The target was an Hpt domain-containing protein from Calditrichota.

Target sequence: MADKLLDYNDALERLGGDEEFLNELLEELLGQVDENLSQIEQALKSQDYENLKSLAHSLKGASANLNVTRMATHFMELEKRGSEHNIAGADDLLQRVKTDRDELAAFLQRN

Starting antibody Fv, with its heavy (H:) and light (L:) chains each numbered sequentially: VH: QVQLVQSGAEVKKPGSSVKVSCKASGGSIYYVAVHWVRQAPGQGLEWIGRILLFLGLRNYNQKFKGRATITADKSTSTAYMELSSLRSEDTAVYYCARSQRRNLDVLAYWGQGTLVTVSS VL: QIQLTQSPSSLSASVGDRVTITCSASSSVKYIYWYQQKPGKAPKAWIYYTSNLQSGVPSRFSGSGSGTDYTLTISSLQPEDFATYYCQQTDKFPWTFGGGTKVEIK

The two are predicted to dock like this:
């Protein structure tokens, strides 16, 4: 699970084989991650647990809906930190999200 | 054919809220973006925000963040925009617009507009 | 936020004239979108991805540009082209529109 970023073929099948649309949705997800990374960083620094939880929850759902499973897992862990009011390891999770984001961007460029 | 029908014109007092509806027919709003754009009398277009219902994501123009709330109901194919703490500067025609499935960035279909007048 | 500056803000031209409208972005954008709006009506999608005409848009319209400088051209102006044209970027939130160019027929 942690090693596999994206199950592209399953996502494609669920969208009826519409590859152009799937790629557009993945580009949209990438943009949303980019838009919200600074807000997640700020939420961690200020210990704004409710905002951390809310942002992570939304991006977890979007990632999961597009089978970007590894990234969804990392957002789930960030959401958990928000829910538990505990930022232990959250900086590492954020770095893992940034790595996932970069890998997703590279994948979209080859396709 | 895609049609977007908006709720009727509203007259509001400063400090109140308005909720404009946008009902889509001729296609689901689940896999498309629904945007809200306003136009003050004699002025240009101003993007308020959007919702991507299938991803559960909303984006707002920071100018309206804290006052604007965009929601949608998949079962009725209806999107909503609520603007709170109204000011006279919020007097405008409010449009909903829907993307195409394969082009989420294009405002391809527009509602007829809803005039919201804010006056004391 | 990315500011879009349209030029001119208004123009008058005769039927048959070539009309060019510019849209200048404050930083590089991937694409520009164009919308046509007639008085009292909602805008209509006109050009997407800089140069692609929406269905039903006459071939006398064209779009071009890259980076920060984009244009919409009407090769032979017709009476039904009287409208205000807006450019838009979708590269970075908030999405922004240009201030509009009002085209009047002499």
């Amino acid at each position: 699970m942690a090693d596999k970023l994206l199950d592209y073929n399953d996502a494609l099948e669920r969208l009826g084989g519409d590859e152009e649309f799937l790629n557009e949705l993945l580009e949209e997800l990438l943009g949303q991650v980019d838009e919200n990374l600074s807000q997640i960083e700020q939420a961690l620094k200020s210990q704004d647990y409710e905002n951390l939880k809310s942002l992570a929850h939304s991006l977890k759902g979007a990632s999961a809906n597009l089978n970007v499973t590894r990234m969804a897992t990392h957002f789930m862990e960030l959401e958990k930190r928000g829910s538990e009011h505990n930022i232990a390891g959250a900086d590492d999770l954020l770095q893992r999200v940034k790595t996932d984001r970069d890998e997703l961007a590279a994948f979209l460029q080859r396709n | 054919q895609v049609q977007l029908v908006q709720s009727g014109a509203e007259v509001k007092k400063p400090g109140s809220s308005v909720k404009v509806s946008c009902k889509a027919s001729g296609g689901s709003i689940y896999y498309v973006a629904v945007h809200w754009v306003r136009q003050a009398p004699g002025q240009g277009l101003e993007w308020i925000g959007r919702i991507l219902l299938f991803l559960g994501l909303r984006n707002y123009n920071q100018k309206f963040k804290g006052r604007a709330t965009i929601t949608a109901d998949k079962s009725t194919s209806t999107a909503y925009m609520e603007l709170s703490s109204l000011r006279s500067e919020d007097t405008a025609v409010y449009y909903c617009a829907r993307s195409q499935r394969r082009n989420l960035d294009v405002l391809a279909y527009w509602g007829q507009g809803t005039l919201v007048t804010v006056s004391s | 936020q990315i500011q879009l500056t349209q030029s001119p803000s208004s123009l008058s031209a005769s039927v048959g004239d070539r009309v060019t409208i510019t849209c200048s972005a404050s930083s590089s954008v991937k694409y520009i979108y164009w919308y046509q709006q007639k008085p009292g009506k909602a805008p209509k999608a006109w050009i997407y991805y800089t140069s692609n005409l929406q269905s039903g848009v006459p071939s006398r319209f064209s779009g071009s540009g890259s980076g920060t400088d984009y244009t919409l051209t009407i090769s032979s102006l017709q009476p039904e082209d009287f409208a205000t044209y807006y450019c838009q970027q979708t590269d970075k939130f908030p999405w922004t529109f240009g201030g509009g160019t009002k085209v009047e027929i002499k």

All structures and effects on binding described here were computed, so they are plausible estimates rather than measurements.

## Design 1: H:F54I

The H:F54I variant was predicted to be a worse binder than the starting Fv, which served as the first working design. In CDR-H2, H:F54 had rested against target L25 and made a backbone hydrogen bond to target N65. With isoleucine there, the complex could not be placed reliably, leaving no contacts to compare. The smaller, branched side chain may have fitted less well in this version of the interface, and the swap was dropped.

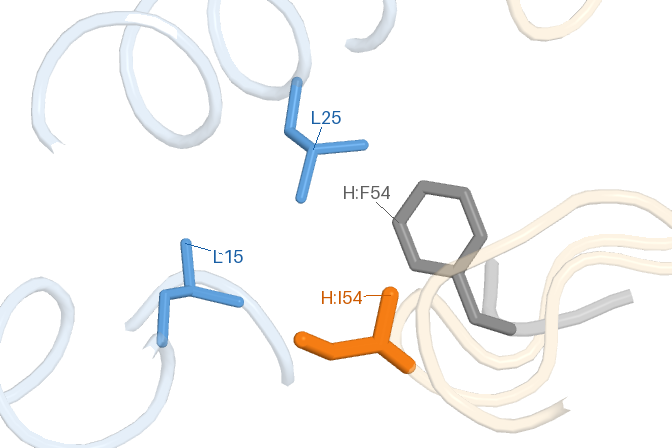
The H:F54I swap near target L15 and L25, with the old side chain in gray, the new one in orange and target residues in blue. In every panel, a dashed line is a polar contact in that particular model; the description keeps to bonds found in a majority of the models.

## Design 2: H:Y31H

In the H:Y31H variant, the modelled bond with the target was about as strong as in the working design. The CDR-H1 tyrosine had lain against target L15 and F21. The smaller histidine kept only F21, and elsewhere H:L55 lost touch with target A62. Those lost contacts apparently mattered little, but with nothing gained, tyrosine stayed.

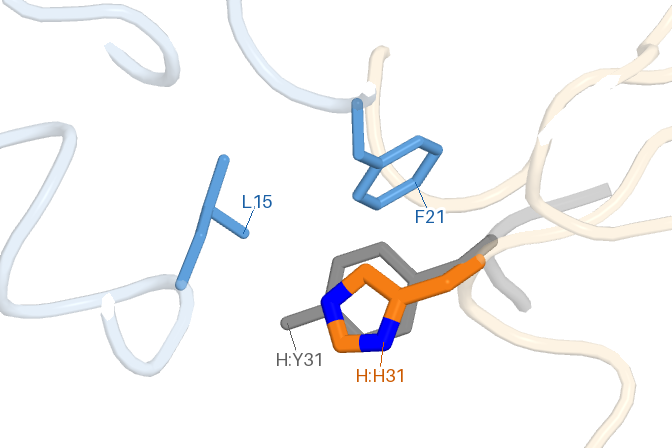
The H:Y31H swap beside target L15 and F21.

## Design 3: H:R102T

With H:R102T, the Fv was expected to associate less readily than the working design. This CDR-H3 arginine had formed salt bridges with target D18 and E20, which a short, neutral threonine cannot make. The variant had no dependable bound structure, so it was unclear whether the cost came from the lost charge or from threonine's branched shape. Arginine was retained.

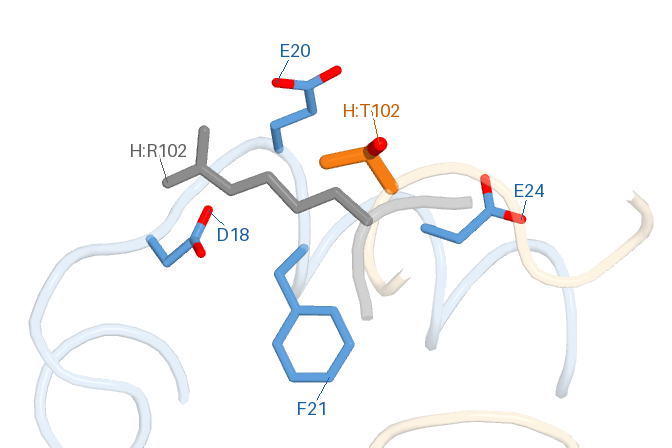
The H:R102T swap with target D18, E20, F21 and E24.

## Design 4: H:L57D

For H:L57D, predicted binding deteriorated sharply relative to the working design. The CDR-H2 leucine had nestled against target Q32 and A62, whereas the aspartate variant settled into no convincing position. A likely reason was that the swap removed a nonpolar contact and brought a negative charge toward an already acidic surface. It was discarded.

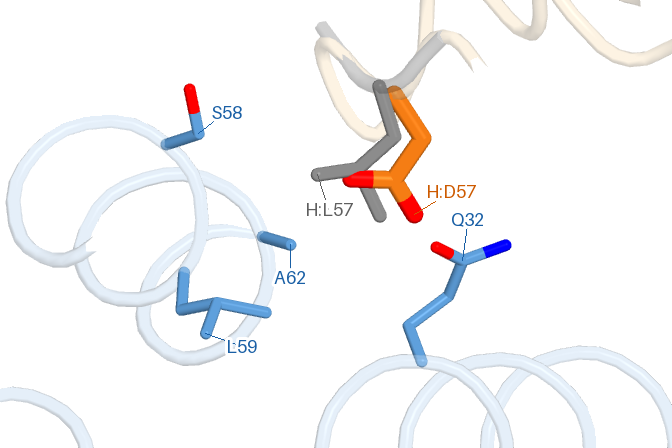
The H:L57D variant overlaid on the working design's pose, with target Q32, S58, L59 and A62.

## Design 5: H:F54V

The H:F54V variant was computed to be a poorer binder than the working design. Its placement was too uncertain to show what became of phenylalanine's contact with target L25 or the backbone hydrogen bond to target N65. Valine is hydrophobic but much smaller, and it may have left too much space unfilled. The working design was unchanged.

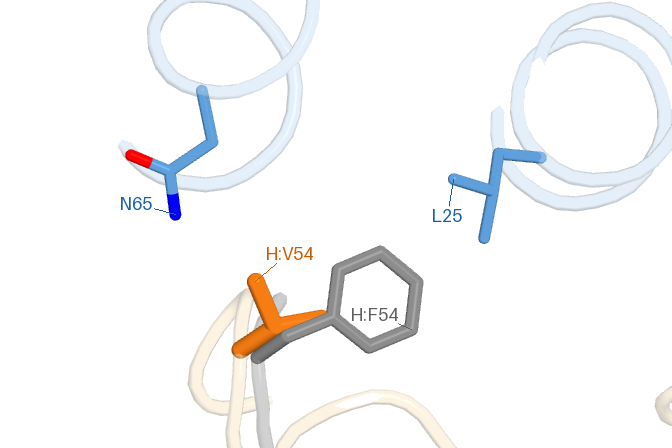
The H:F54V variant superimposed on the working design's pose, near target L25 and N65.

## Design 6: H:N103D

In the H:N103D variant, the predicted attachment was about as strong as in the working design. The CDR-H3 asparagine had made a backbone hydrogen bond to target E24. Aspartate lost that bond and put its negative charge near the same glutamate. Both changes would ordinarily be unfavorable, so the contacts did not explain the even result. The swap was not kept.

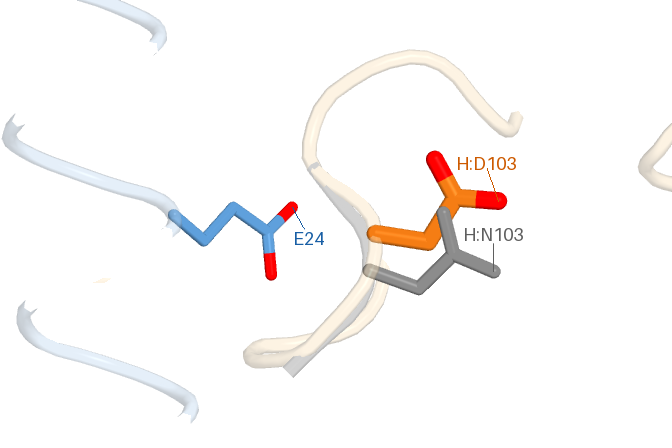
The H:N103D swap next to target E24.

## Design 7: H:Y31W

Carrying H:Y31W, the Fv was predicted to associate about as readily as the working design. Tryptophan leaned on target L15 and F21, just as tyrosine had. Together with the histidine result, this suggested that rings of quite different sizes could serve beside target F21, with no reward for extra bulk. Tyrosine remained.

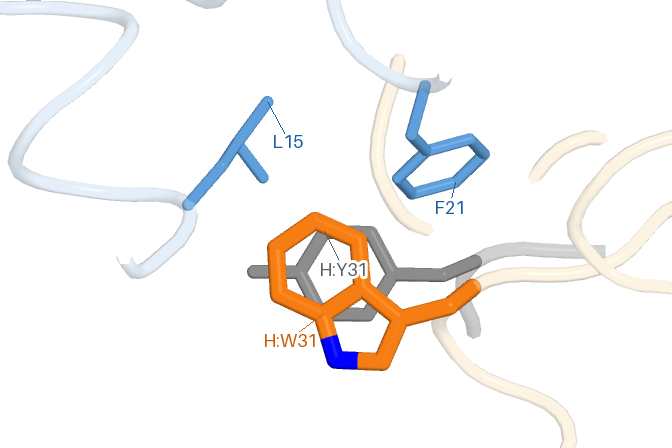
The H:Y31W swap alongside target L15 and F21.

## Design 8: H:R102N

For H:R102N, computed binding stayed essentially level with the working design. Arginine's salt bridges to target D18 and E20 disappeared, and asparagine only grazed those residues and target F21 and E24. The bridges therefore seemed dispensable in this setting, and lost charge alone could not account for the threonine result. Asparagine, which does not branch next to the backbone, may have suited the loop better than threonine. The swap was not adopted.

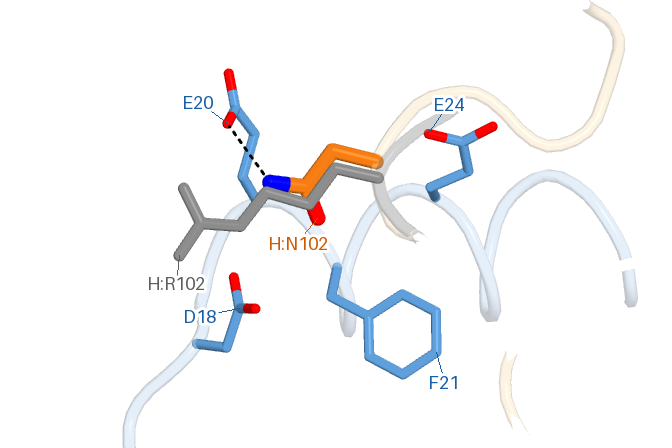
The H:R102N swap among target D18, E20, F21 and E24.

## Design 9: H:N103G

The H:N103G variant was predicted to be a far better binder than the working design. Glycine made the same backbone hydrogen bond to target E24 as asparagine, so no new contact at this position explained the gain. Lacking a side chain, glycine can adopt backbone angles that are costly for other residues, and it may have relieved strain or crowding that both asparagine and aspartate imposed on CDR-H3. This variant became the working design.

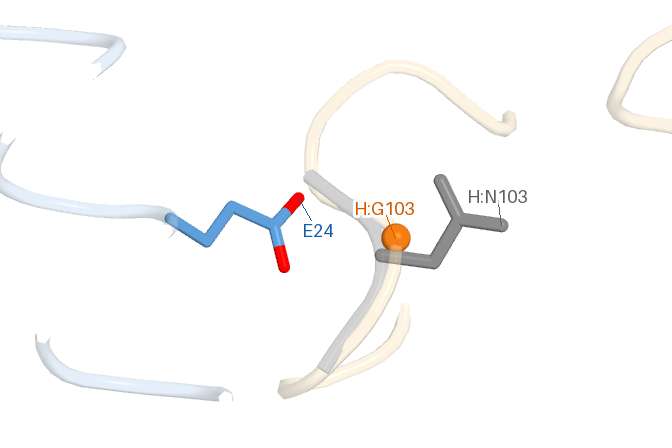
The H:N103G swap beside target E24.

## Design 10: H:R102I

With H:R102I added, the modelled bond with the target was far weaker than in the working design. Arginine had by now been lying against target E20 as well as forming its salt bridges with D18 and E20. The isoleucine variant gave no trustworthy arrangement of the complex. Like threonine, isoleucine branches at its beta carbon, which may have distorted the loop, and it offers nothing polar to acidic neighbors. The swap was rejected.

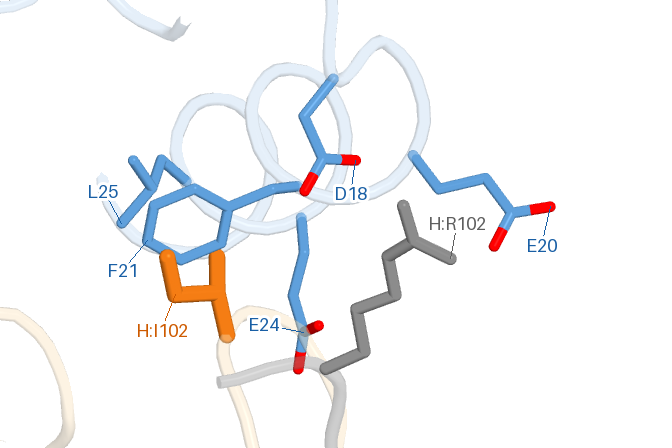
The H:R102I variant laid over the working design's pose, with target D18, E20, F21, E24 and L25.

## Design 11: H:D105K

The H:D105K variant was expected to associate more readily than the working design. In CDR-H3, aspartate had held a negative charge close to target E28. Lysine only brushed target E24 and E28 and formed no salt bridge. The gain probably came from removing repulsion, perhaps helped by longer-range attraction to the acidic surface. The swap joined H:N103G in the working design.

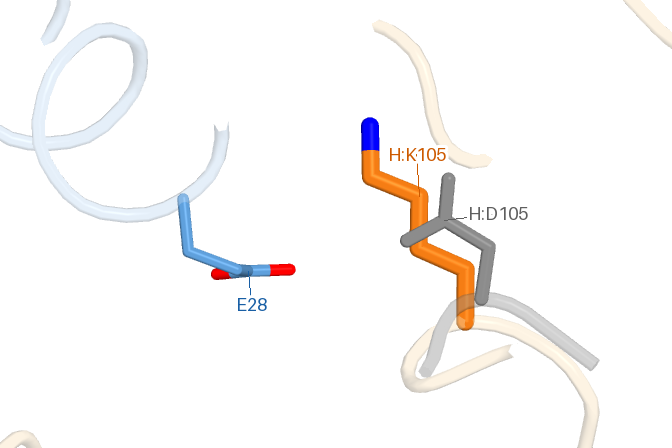
The H:D105K swap near target E28.

## Design 12: H:F54I

When H:F54I was tried on this updated background, predicted binding improved relative to the working design. Phenylalanine had been touching target L15 and L25. Isoleucine sat against target F21 and L25 and preserved the backbone hydrogen bond to target N65. Nearby, H:L52 recovered a contact with target E28 that it had made in the starting Fv.

The same swap had been unfavorable in design 1, and only H:N103G + H:D105K distinguished the two backgrounds. One or both may have adjusted how the Fv sat, allowing isoleucine to fit the hydrophobic patch. A swap's value can thus depend on residues in another loop. H:F54I was carried forward.

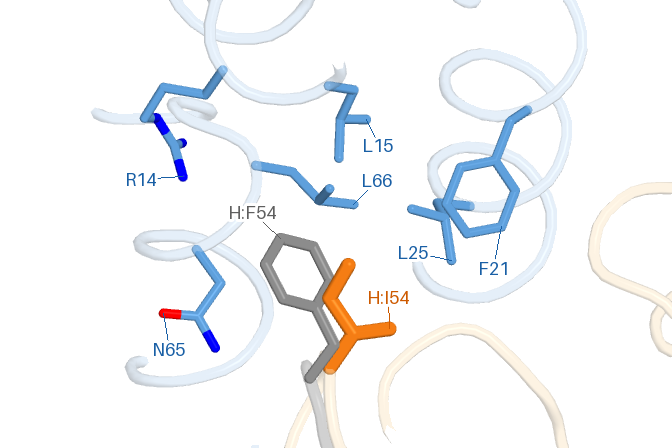
The H:F54I swap with target R14, L15, F21, L25, N65 and L66.

## Design 13: L:K92S

The L:K92S variant was computed to be about as good a binder as the working design. The CDR-L3 lysine had made no lasting contact with the target, and serine only skimmed target E35. The position seemed too peripheral for either side chain to contribute much, and lysine was left in place.

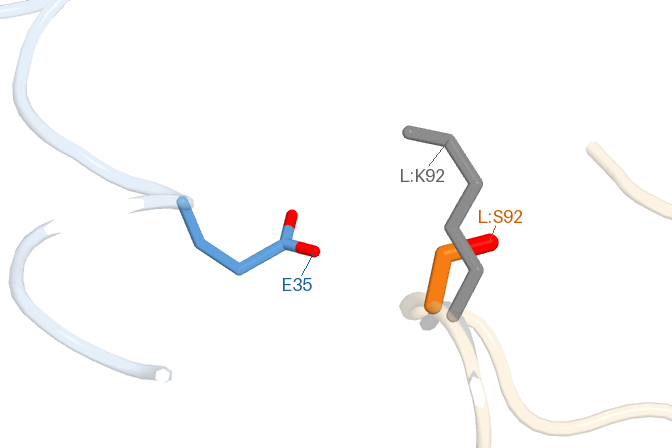
The L:K92S swap near target E35.

## Design 14: H:L55Y

In the H:L55Y variant, the predicted hold on the target was much weaker than in the working design. The CDR-H2 leucine had fitted against target L25 and L66, but with tyrosine no reliable binding mode emerged. Its long, rigid ring and polar hydroxyl were probably more than this nonpolar site could accommodate. Leucine was kept.

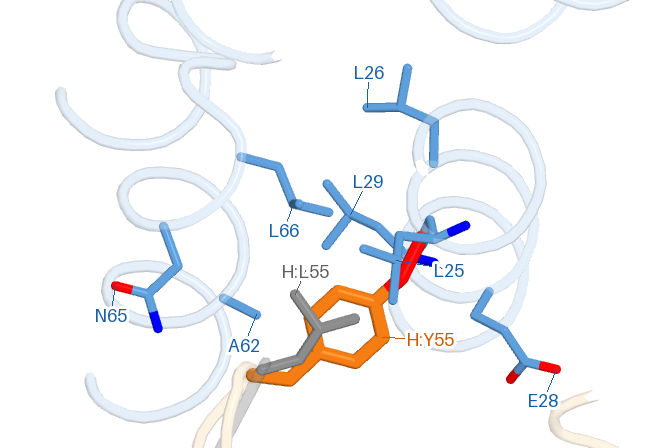
The H:L55Y swap amid target L25, L26, E28, L29, A62, N65 and L66.

## Design 15: H:I29L

With H:I29L, the Fv was modelled as associating about as readily as the working design. Neither isoleucine nor leucine at this CDR-H1 position made a consistent contact with the target. Exchanging such similar residues away from the interface presumably changed little, and the swap was not taken up.

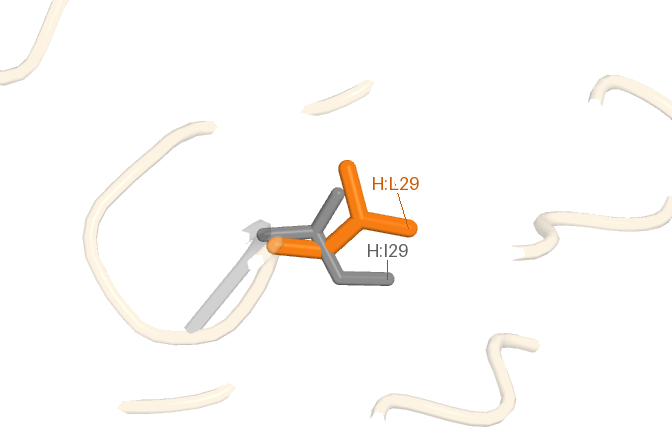
The H:I29L swap, with no target residue close enough to be drawn.

## The final design

The best design overall was design 12, carrying H:F54I + H:N103G + H:D105K. It was predicted to bind far better than the starting Fv, and its interface was modelled with confidence.

Final sequence: VH: QVQLVQSGAEVKKPGSSVKVSCKASGGSIYYVAVHWVRQAPGQGLEWIGRILLILGLRNYNQKFKGRATITADKSTSTAYMELSSLRSEDTAVYYCARSQRRGLKVLAYWGQGTLVTVSS VL: QIQLTQSPSSLSASVGDRVTITCSASSSVKYIYWYQQKPGKAPKAWIYYTSNLQSGVPSRFSGSGSGTDYTLTISSLQPEDFATYYCQQTDKFPWTFGGGTKVEIK

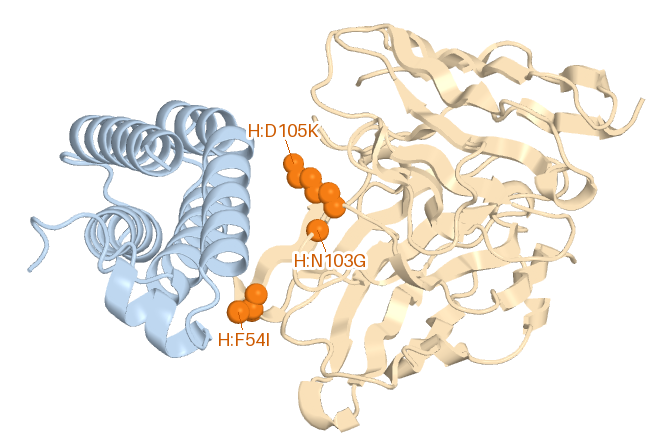
The whole final complex, with the target in pale blue, the binder in pale orange and the side chains that differ from the start as orange spheres.

## What this target wanted from a binder

The predictions favored a binder that covered the hydrophobic patch on the target's helices with medium-sized aliphatic side chains. CDR-H2 supplied them: H:I54 met target F21 and L25, H:L55 met target L25 and L66, and H:L57 met target Q32 and A62. Tyrosine at H:55 and aspartate at H:57 were strongly disfavored. At H:54, isoleucine was preferred to phenylalanine only after CDR-H3 had changed, while valine fared worse in the starting background, the only one in which it was tried.

Along the target's acidic residues, the predictions favored positive side chains and backbone hydrogen bonds. H:R50 paired with target E28, H:R101 with target D18, and H:R102 with target D18 and E20, while H:G103 and H:L104 made backbone hydrogen bonds to target E24. Glycine at H:103 gave the largest predicted gain, and lysine was preferable to aspartate at H:105. Position H:102 accepted arginine or asparagine, but the beta-branched threonine and isoleucine were residues to avoid.

Around this center, tyrosine, histidine and tryptophan served about equally at H:31, and the swaps at H:29 and L:92 made little difference. H:L52, H:N59 and L:F93 contacted target E28, Q32 and E35, respectively, but like H:R50, H:R101 and H:L104 they were never varied, so their preferences remained untested. Overall, the predictions favored a snug nonpolar CDR-H2 beside a positively charged CDR-H3, with glycine next to target E24 and no acidic side chain facing target E28.